# Shaping a minibinder for a tyrosine-type recombinase/integrase

The surface this binder covers is built mostly from helices, with loops alongside, and mixes charged side chains with nonpolar ones. It belongs to a tyrosine-type recombinase/integrase from Enterobacteriaceae, and the sequence used may be a single domain of that protein.

Target sequence: EEAKRGISGGIDLMEVKREEKIARETQLNNTFKDIALEWHSSKLKKWSAGYASDILEAFNKDVFPYIGKKSIAEIKPLELLNVLRRIEGRGATEKAKKVRQRCGEVFRYAIVTGRAEYNPAPDLTSAMQGHESNH

Starting minibinder, 73 residues: MTDEEEIREAERNLRGMITFLRITAGNRAEYRRIGDEPMARLAEYLLRYWRQVKREHAELLAELRQERRELAA

The predicted pose of the binder on its target:
Amino acid sequence: EEAKRGISGGIDLMEVKREEKIARETQLNNTFKDIALEWHSSKLKKWSAGYASDILEAFNKDVFPYIGKKSIAEIKPLELLNVLRRIEGRGATEKAKKVRQRCGEVFRYAIVTGRAEYNPAPDLTSAMQGHESNH
Amino acid sequence: MTDEEEIREAERNLRGMITFLRITAGNRAEYRRIGDEPMARLAEYLLRYWRQVKREHAELLAELRQERRELAA
Repeated sequence: EEAKRGISGGIDLMEVKREEKIARETQLNNTFKDIALEWHSSKLKKWSAGYASDILEAFNKDVFPYIGKKSIAEIKPLELLNVLRRIEGRGATEKAKKVRQRCGEVFRYAIVTGRAEYNPAPDLTSAMQGHESNH
Repeated sequence: MTDEEEIREAERNLRGMITFLRITAGNRAEYRRIGDEPMARLAEYLLRYWRQVKREHAELLAELRQERRELAA
């Protein structure tokens, strides 16, 4: 595949962007997982390799199994809250805050690209353990 | 950052890249299985990108380890 596409030993970010655009334009279901992967690829220029891999690993472990197949436009706040509370339930409250933030970025990306109109993530900070000290 | 801290950070990042490649290859296989060719192609290009990043990082780690060996000798 790489040889067929003319990449000769280097990273071609313009080709990644082209394939990203094609996937976006022909995507059938706009699931959370589909949009998250598209968003993740769009940020590769900004992120260190370690940061990028940490985000995908967290999504794969803690998010995609529960909401990854749902249409991103139809995910309700409680569905996302349940994902976050599962992480908190094992004592990983800082990870839960990061996952909420990253999911919020995926929803914002969906909104900017016309695949959703509502972002459930910002409303959830008051329901999370790390925020309870203010109540 | 000390040379030992740089080596540990590079090792941690390399393990993360290996995990990312495994997950993305699995995603590609699933997208192919269900016939979602656009997402399978995106996964293919992400694999190419991260394979190159991993290669570059492995070279950095090898350089850091060689420097440590030279200082320890």

Every structure and every effect on binding described here is computed, not measured. Substitutions are always in the binder, and each variant is made from, and compared with, the best design so far.

## 1. Position 27

What does N to Q at position 27, in the binder's first helix, do?

Result: Predicted affinity falls. Q lengthens the amide side chain by one carbon, but neither the starting design nor this variant can be placed reliably on the target, so contacts offer no explanation.

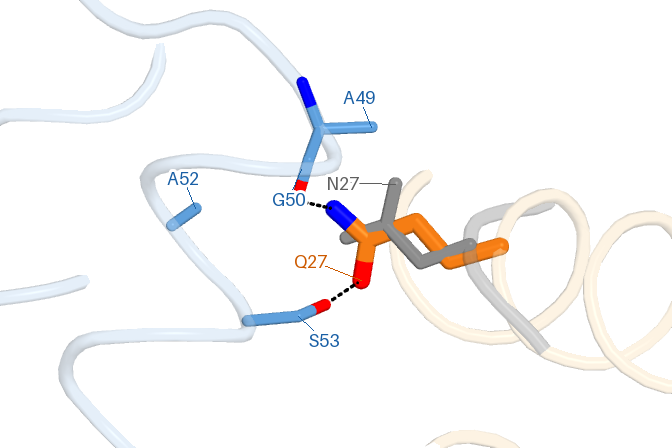
N to Q at position 27, with the old side chain in gray laid onto the new pose, the new one in orange, and target A49, G50, A52 and S53 in blue. Only one of the repeated predictions is pictured each time, with dashes for its possible hydrogen bonds; the discussion ignores those that don't recur across predictions.

## 2. Position 23

How does I to A at position 23 fare?

Result: It is expected to hurt. Most of a nonpolar side chain is removed from the first helix, though with the binding mode still uncertain, no particular contact can be blamed.

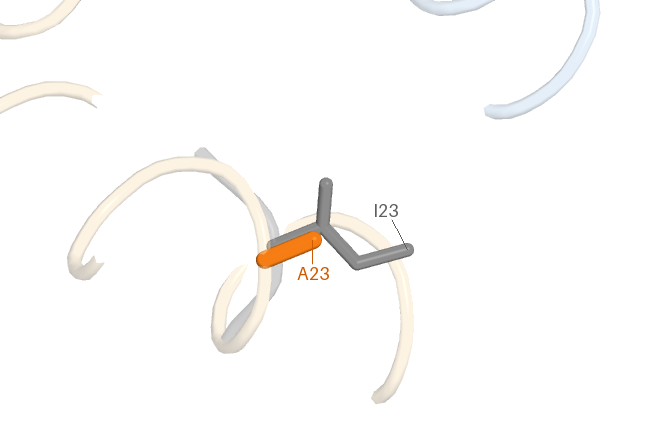
I to A at position 23, with the old binder laid onto the new pose and no target residue near enough to draw.

## 3. Position 24

What follows from T to V at position 24?

Result: Predicted affinity falls. V trades a hydroxyl for a methyl group at similar size. Where this first-helix residue lies against the target is unresolved in both designs.

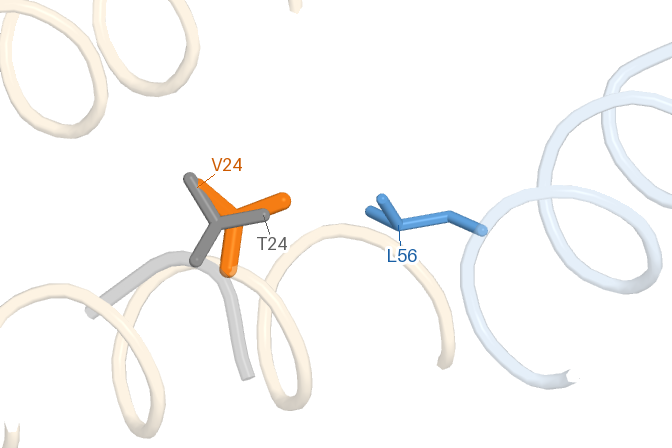
T to V at position 24, beside target L56.

## 4. Position 23

What about I to L at position 23?

Result: This substitution is also expected to hurt. Only the branching changes, and there is again no dependable model of the complex to say why. The starting design remains the best design so far.

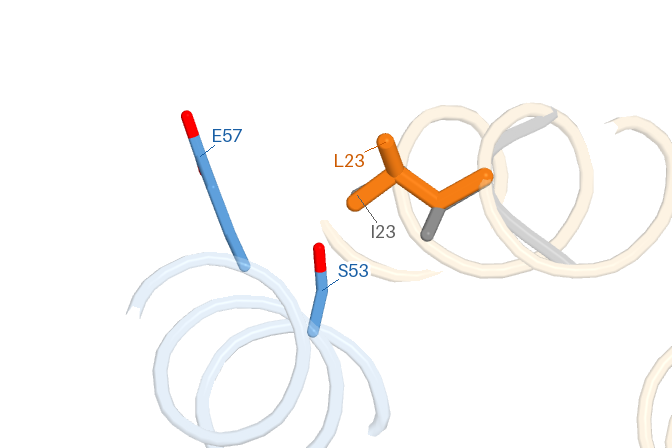
I to L at position 23, with the old binder laid onto the new pose, near target S53 and E57.

## 5. Position 45

In the second helix, what does Y to A at position 45 do?

Result: Predicted affinity rises sharply. The binder now takes a well-defined position, with its A45 resting against target E15, V16 and E19. A methyl group probably lets the helices approach where an aromatic ring held them apart. A45 is carried forward.

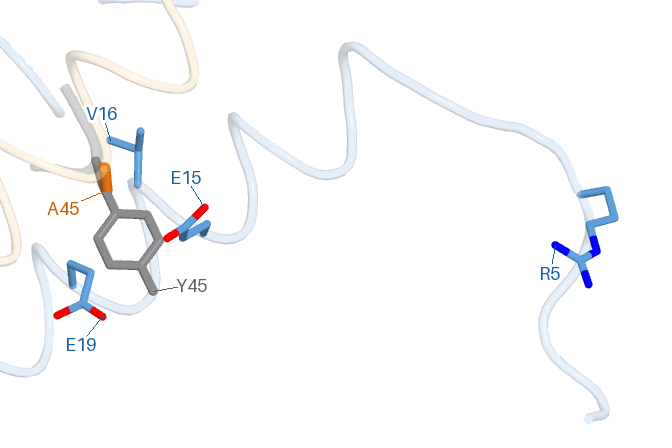
Y to A at position 45, with target R5, E15, V16 and E19.

## 6. Position 19

How does the design respond to T to H at position 19?

Result: Predicted affinity falls steeply. Binder T19 lies against target E57, whereas the H variant has no reliable placement. The larger, rigid ring may not fit at this spot on the first helix.

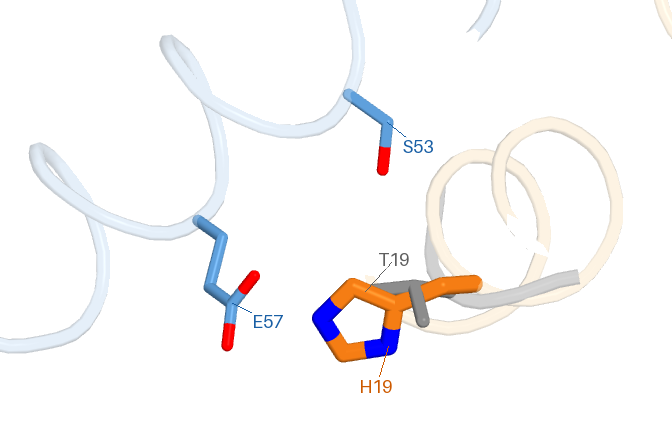
T to H at position 19, near target S53 and E57.

## 7. Position 41

What is the effect of R to Y at position 41?

Result: It is expected to hurt badly. From the second helix, binder R41 lies along target E19 and forms a salt bridge with it. With Y, the binding mode becomes uncertain, perhaps through the lost charge, the bulky ring or both.

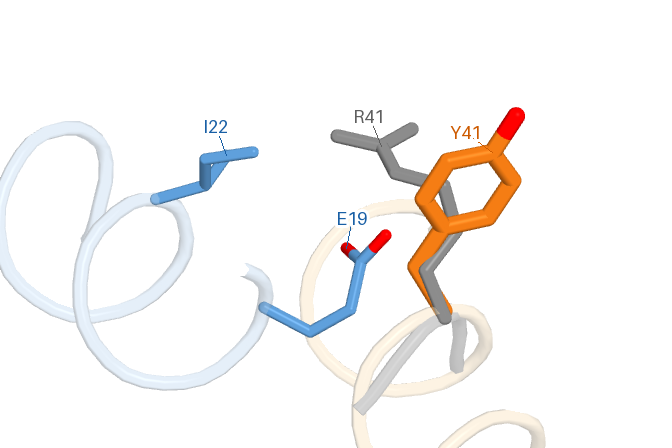
R to Y at position 41, laid onto the earlier pose, with target E19 and I22.

## 8. Position 31

What happens with Y to A at position 31?

Result: There is a large fall in predicted affinity. Binder Y31 hydrogen-bonds to target D34 and leans on target L37. A keeps no lasting contact, and the binder sits differently, suggesting that the ring and hydroxyl help anchor the first helix.

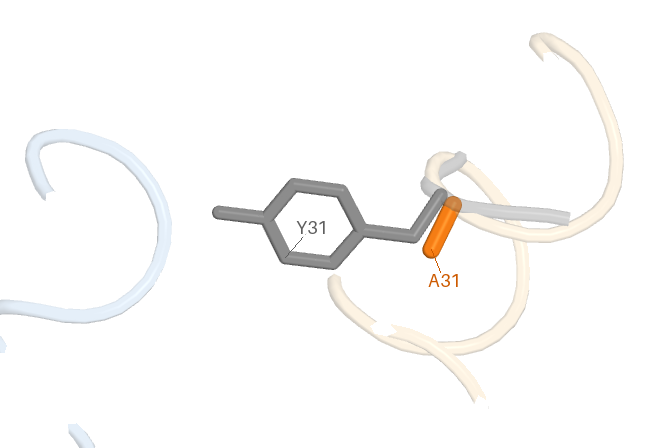
Y to A at position 31, with the old binder laid onto the new pose and no target residue within drawing range.

## 9. Position 20

How does F to M at position 20 compare?

Result: Predicted affinity rises greatly. Both side chains meet target H40, S53 and L56, so flexible M may simply fit that space better. Nearby on the first helix, binder T19 gains contact with target S53 and binder R22 forms a salt bridge with target E57, while binder I23 leaves target N60. M20 joins A45 in the best design so far.

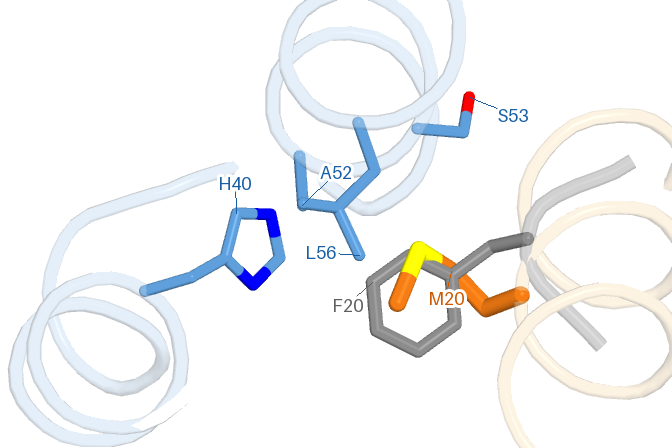
F to M at position 20, among target H40, A52, S53 and L56.

## 10. Position 38

What does P to L at position 38, early in the second helix, change?

Result: Predicted affinity holds about steady. Contact with target A23 gives way to contact with target T26, apparently an even trade. The binder keeps P38.

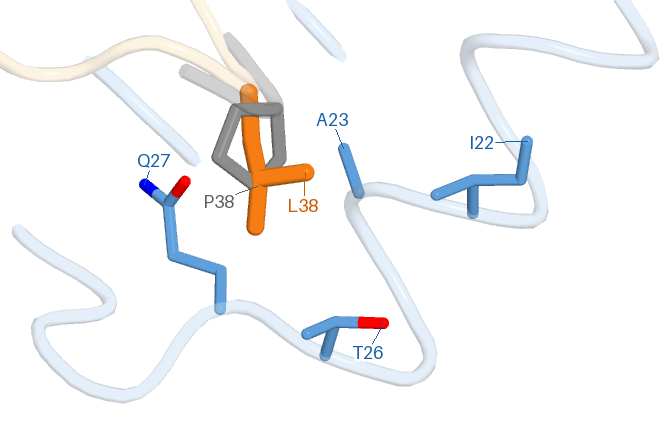
P to L at position 38, with target I22, A23, T26 and Q27.

## 11. Positions 13, 27 and 38

What comes of combining N to Y at position 13, N to D at position 27 and P to L at position 38?

Result: Together they are expected to hurt severely, and the binder's placement becomes unreliable. Previously, binder N13 hydrogen-bonds to the target G50 backbone, binder N27 hydrogen-bonds to target K33 and touches target L37, and binder P38 meets target A23. Since L at position 38 is tolerated alone, suspicion falls on the other two substitutions, which this variant cannot separate.

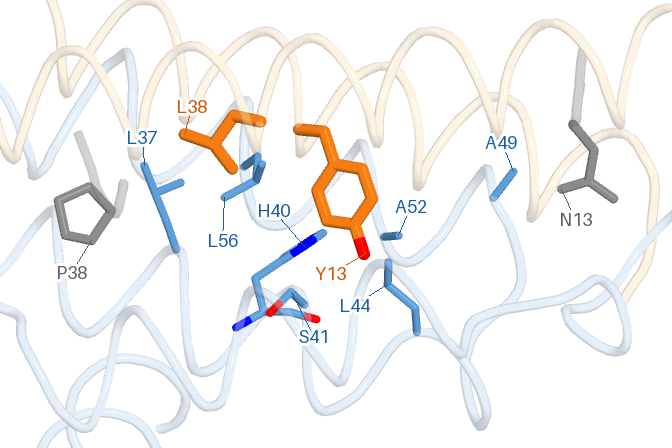
N to Y at position 13 and P to L at position 38, laid onto the earlier pose, with target residues including L37, H40, L44 and A49.

## 12. Position 38

How does P to N at position 38 fare?

Result: Little change in affinity is predicted. N keeps the contact with target A23 and adds a hydrogen bond to target T26, which may only replace bonding to water. It is not adopted.

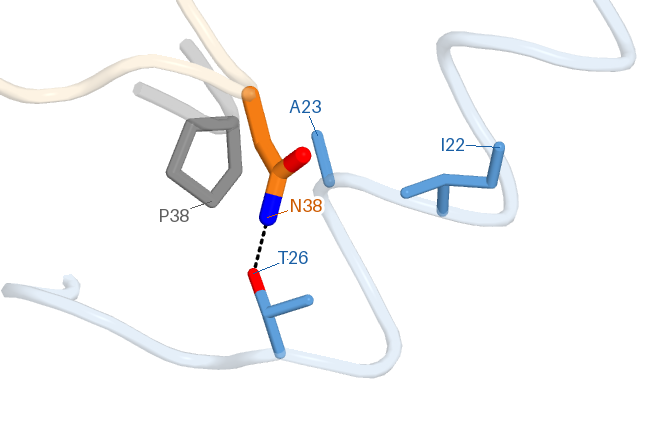
P to N at position 38, near target I22, A23 and T26.

## 13. Positions 19, 42 and 52

What is the joint effect of T to I at position 19, L to F at position 42 and Q to V at position 52?

Result: Predicted affinity stays about level. Binder I19 retains target S53 and E57. Binder F42 retains target E19 and E20 and also reaches L37, E38 and S41. Position 52, previously without a stable partner, grazes target D12.

Elsewhere, binder I23 regains target N60, and target K69 pairs with binder E30 but nears the like-charged binder R33. Binder R22, L46 and Y49 lose target E57, S41 and L44, respectively. Gains and losses plausibly cancel, and nothing is carried forward.

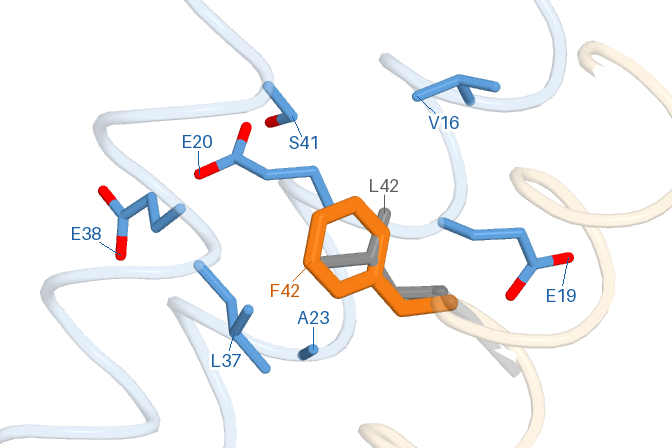
L to F at position 42, with target residues including E19, E20, L37, E38 and S41.

## 14. Positions 9, 17 and 56

What happens with E to V at position 9, M to Q at position 17 and E to K at position 56?

Result: Predicted affinity falls a long way, and the binder shifts to another pose. Position 17 loses target A49. Positions 9 and 56, previously unengaged, now touch target L28 and make a backbone hydrogen bond to target Q27, respectively. These contacts belong to a different arrangement, and no single substitution can be blamed.

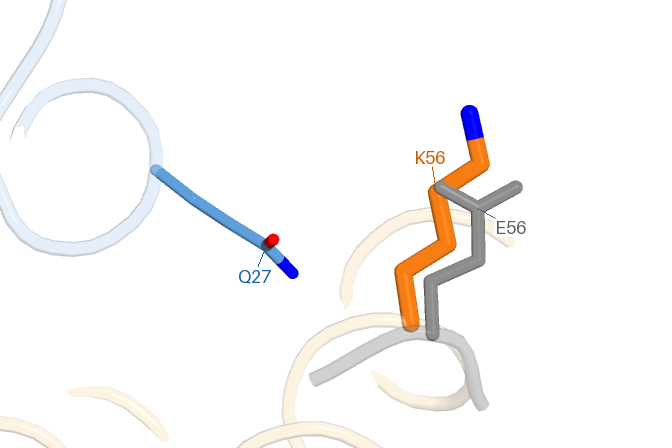
E to K at position 56, with the old binder laid onto the new pose, beside target Q27.

## 15. Position 13

What does N to D at position 13 do?

Result: It is expected neither to help nor to hurt much. D preserves the hydrogen bond to the target G50 backbone and adds contact with target A49. Its similar shape may explain the tolerance. Binder N13 stays.

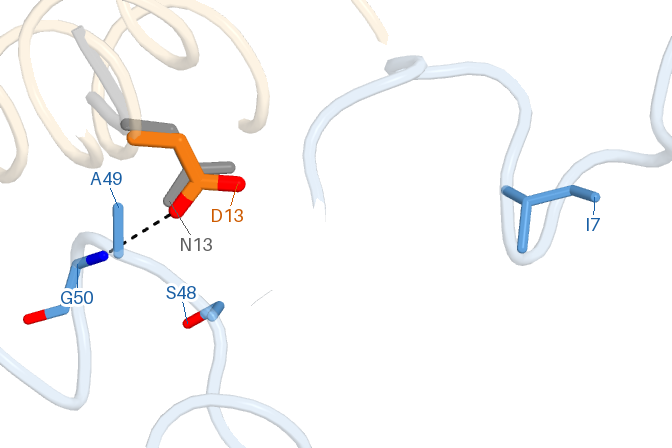
N to D at position 13, near target I7, S48, A49 and G50.

## 16. Positions 6, 41 and 60

How do E to Y at position 6, R to K at position 41 and L to I at position 60 fare together?

Result: Predicted affinity hardly moves. Positions 6 and 60 have no persistent target contact before or after. Binder K41 only brushes target E19, so the salt bridge seems dispensable here; unlike Y, K remains flexible and positive. The best design so far is unchanged.

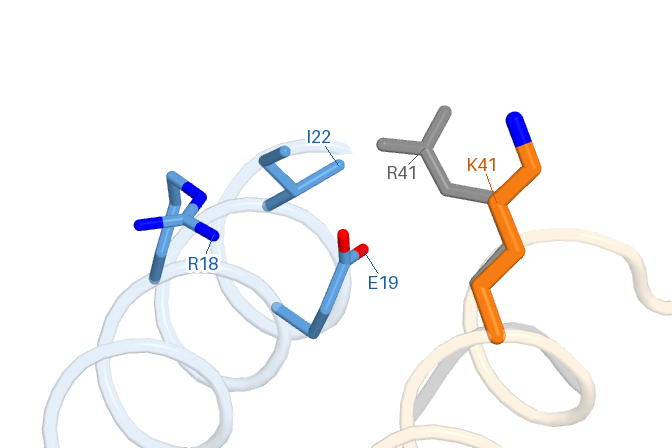
R to K at position 41, with target R18, E19 and I22.

## 17. Position 13

What follows from N to Q at position 13?

Result: Modelled affinity is much the same. The longer amide hydrogen-bonds to the backbone of target A49 as well as G50, and binder M20 gains target A52. The added contacts bring no evident benefit, and Q is not kept.

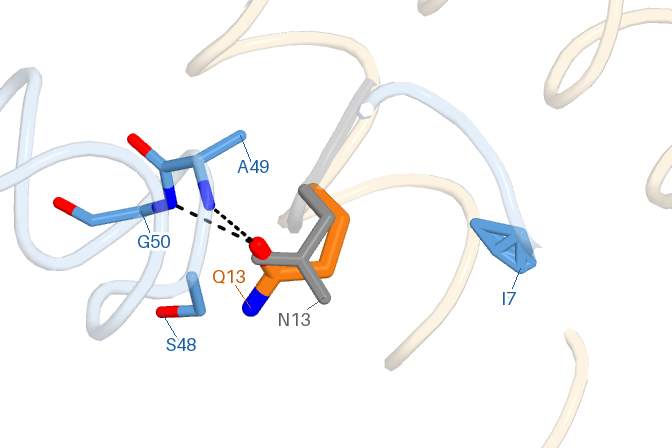
N to Q at position 13, beside target I7, S48, A49 and G50.

## 18. Positions 12, 17 and 36

What comes of R to Y at position 12, M to S at position 17 and D to N at position 36?

Result: The combination is expected to help. Where binder R12 has no lasting partner, Y12 lies against target G50 and D54, hydrogen-bonding to D54 and to the backbone of target G50 and Y51. Binder S17 only skims target A49, which M17 contacts more fully. In the binder's loop, N36 removes a negative charge near target D34 and lightly touches that residue and target Q27.

Binder N13 and E56 also gain target A49 and I7, respectively, while binder R41 keeps its salt bridge to target E19 but loses close packing. The new ring and reduced repulsion could both contribute, though neither is isolated. All three substitutions are carried forward.

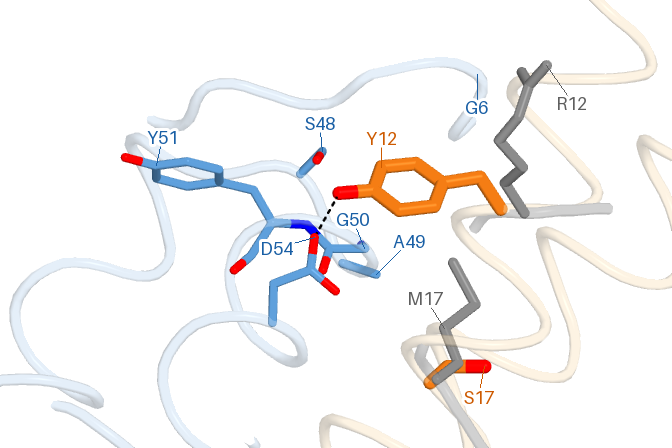
R to Y at position 12 and M to S at position 17, with target residues including A49, G50, Y51 and D54.

## 19. Position 48

What is the effect of R to Y at position 48, in the second helix?

Result: Predicted affinity is essentially unchanged. The salt bridge to target E15 disappears and Y finds no stable partner, but binder R41 settles back against target E19, which may compensate. Binder R48 is retained.

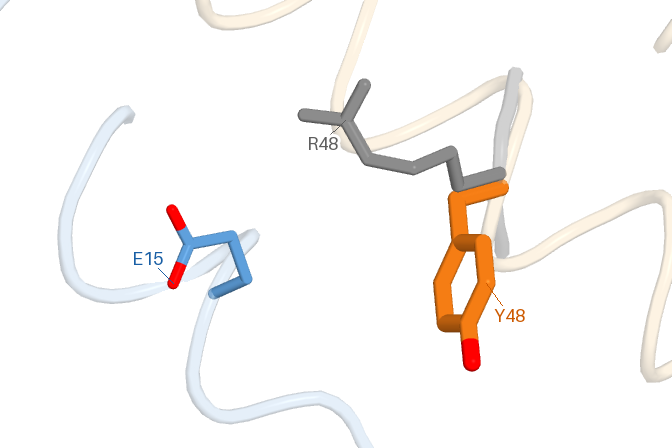
R to Y at position 48, near target E15.

## What this target wants from a binder

The best design overall is variant 18, whose predicted affinity is far above that of the start. It differs by binder Y12, S17, M20, N36 and A45.

Final sequence: MTDEEEIREAEYNLRGSITMLRITAGNRAEYRRIGNEPMARLAEALLRYWRQVKREHAELLAELRQERRELAA

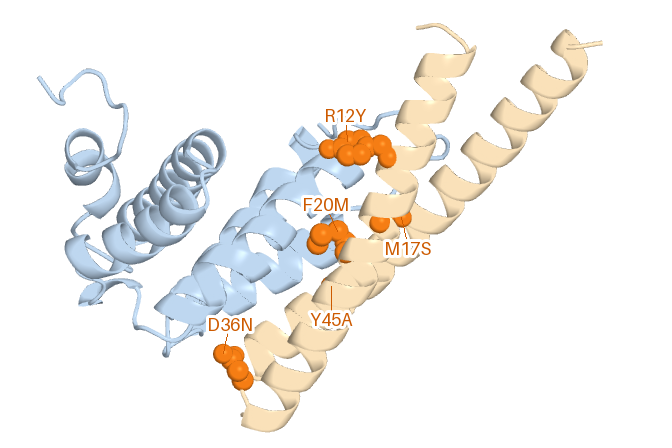
The whole final complex, with the target pale blue, the binder pale orange and the side chains that differ from the start as orange spheres.

The predictions most clearly favor a small side chain at binder position 45, against target E15, V16 and E19, and a flexible nonpolar one at position 20, against target H40, S53 and L56. The aromatic residues tried at these positions fare far worse.

On the first helix, they favor Y at position 31, for target D34 and L37, and a compact residue at position 19, beside target S53 and E57. Position 13 accepts N, D or Q, each hydrogen-bonding to the target G50 backbone. Binder Y12, S17 and N36 are favored as a group, and binder N27 and E30 engage target K33.

On the second helix, binder L42, L46, Y49, W50 and V53 supply nonpolar contact in the model, although most are not varied. A flexible, positive residue at position 41 appears to suit target E19, while positions 38 and 48 tolerate the substitutions tried.

The predictions argue against Y at position 41 or 45, H at position 19, F at position 20 and A at position 31. They also caution against adding contacts for their own sake, since extra hydrogen bonds can leave predicted affinity where it is.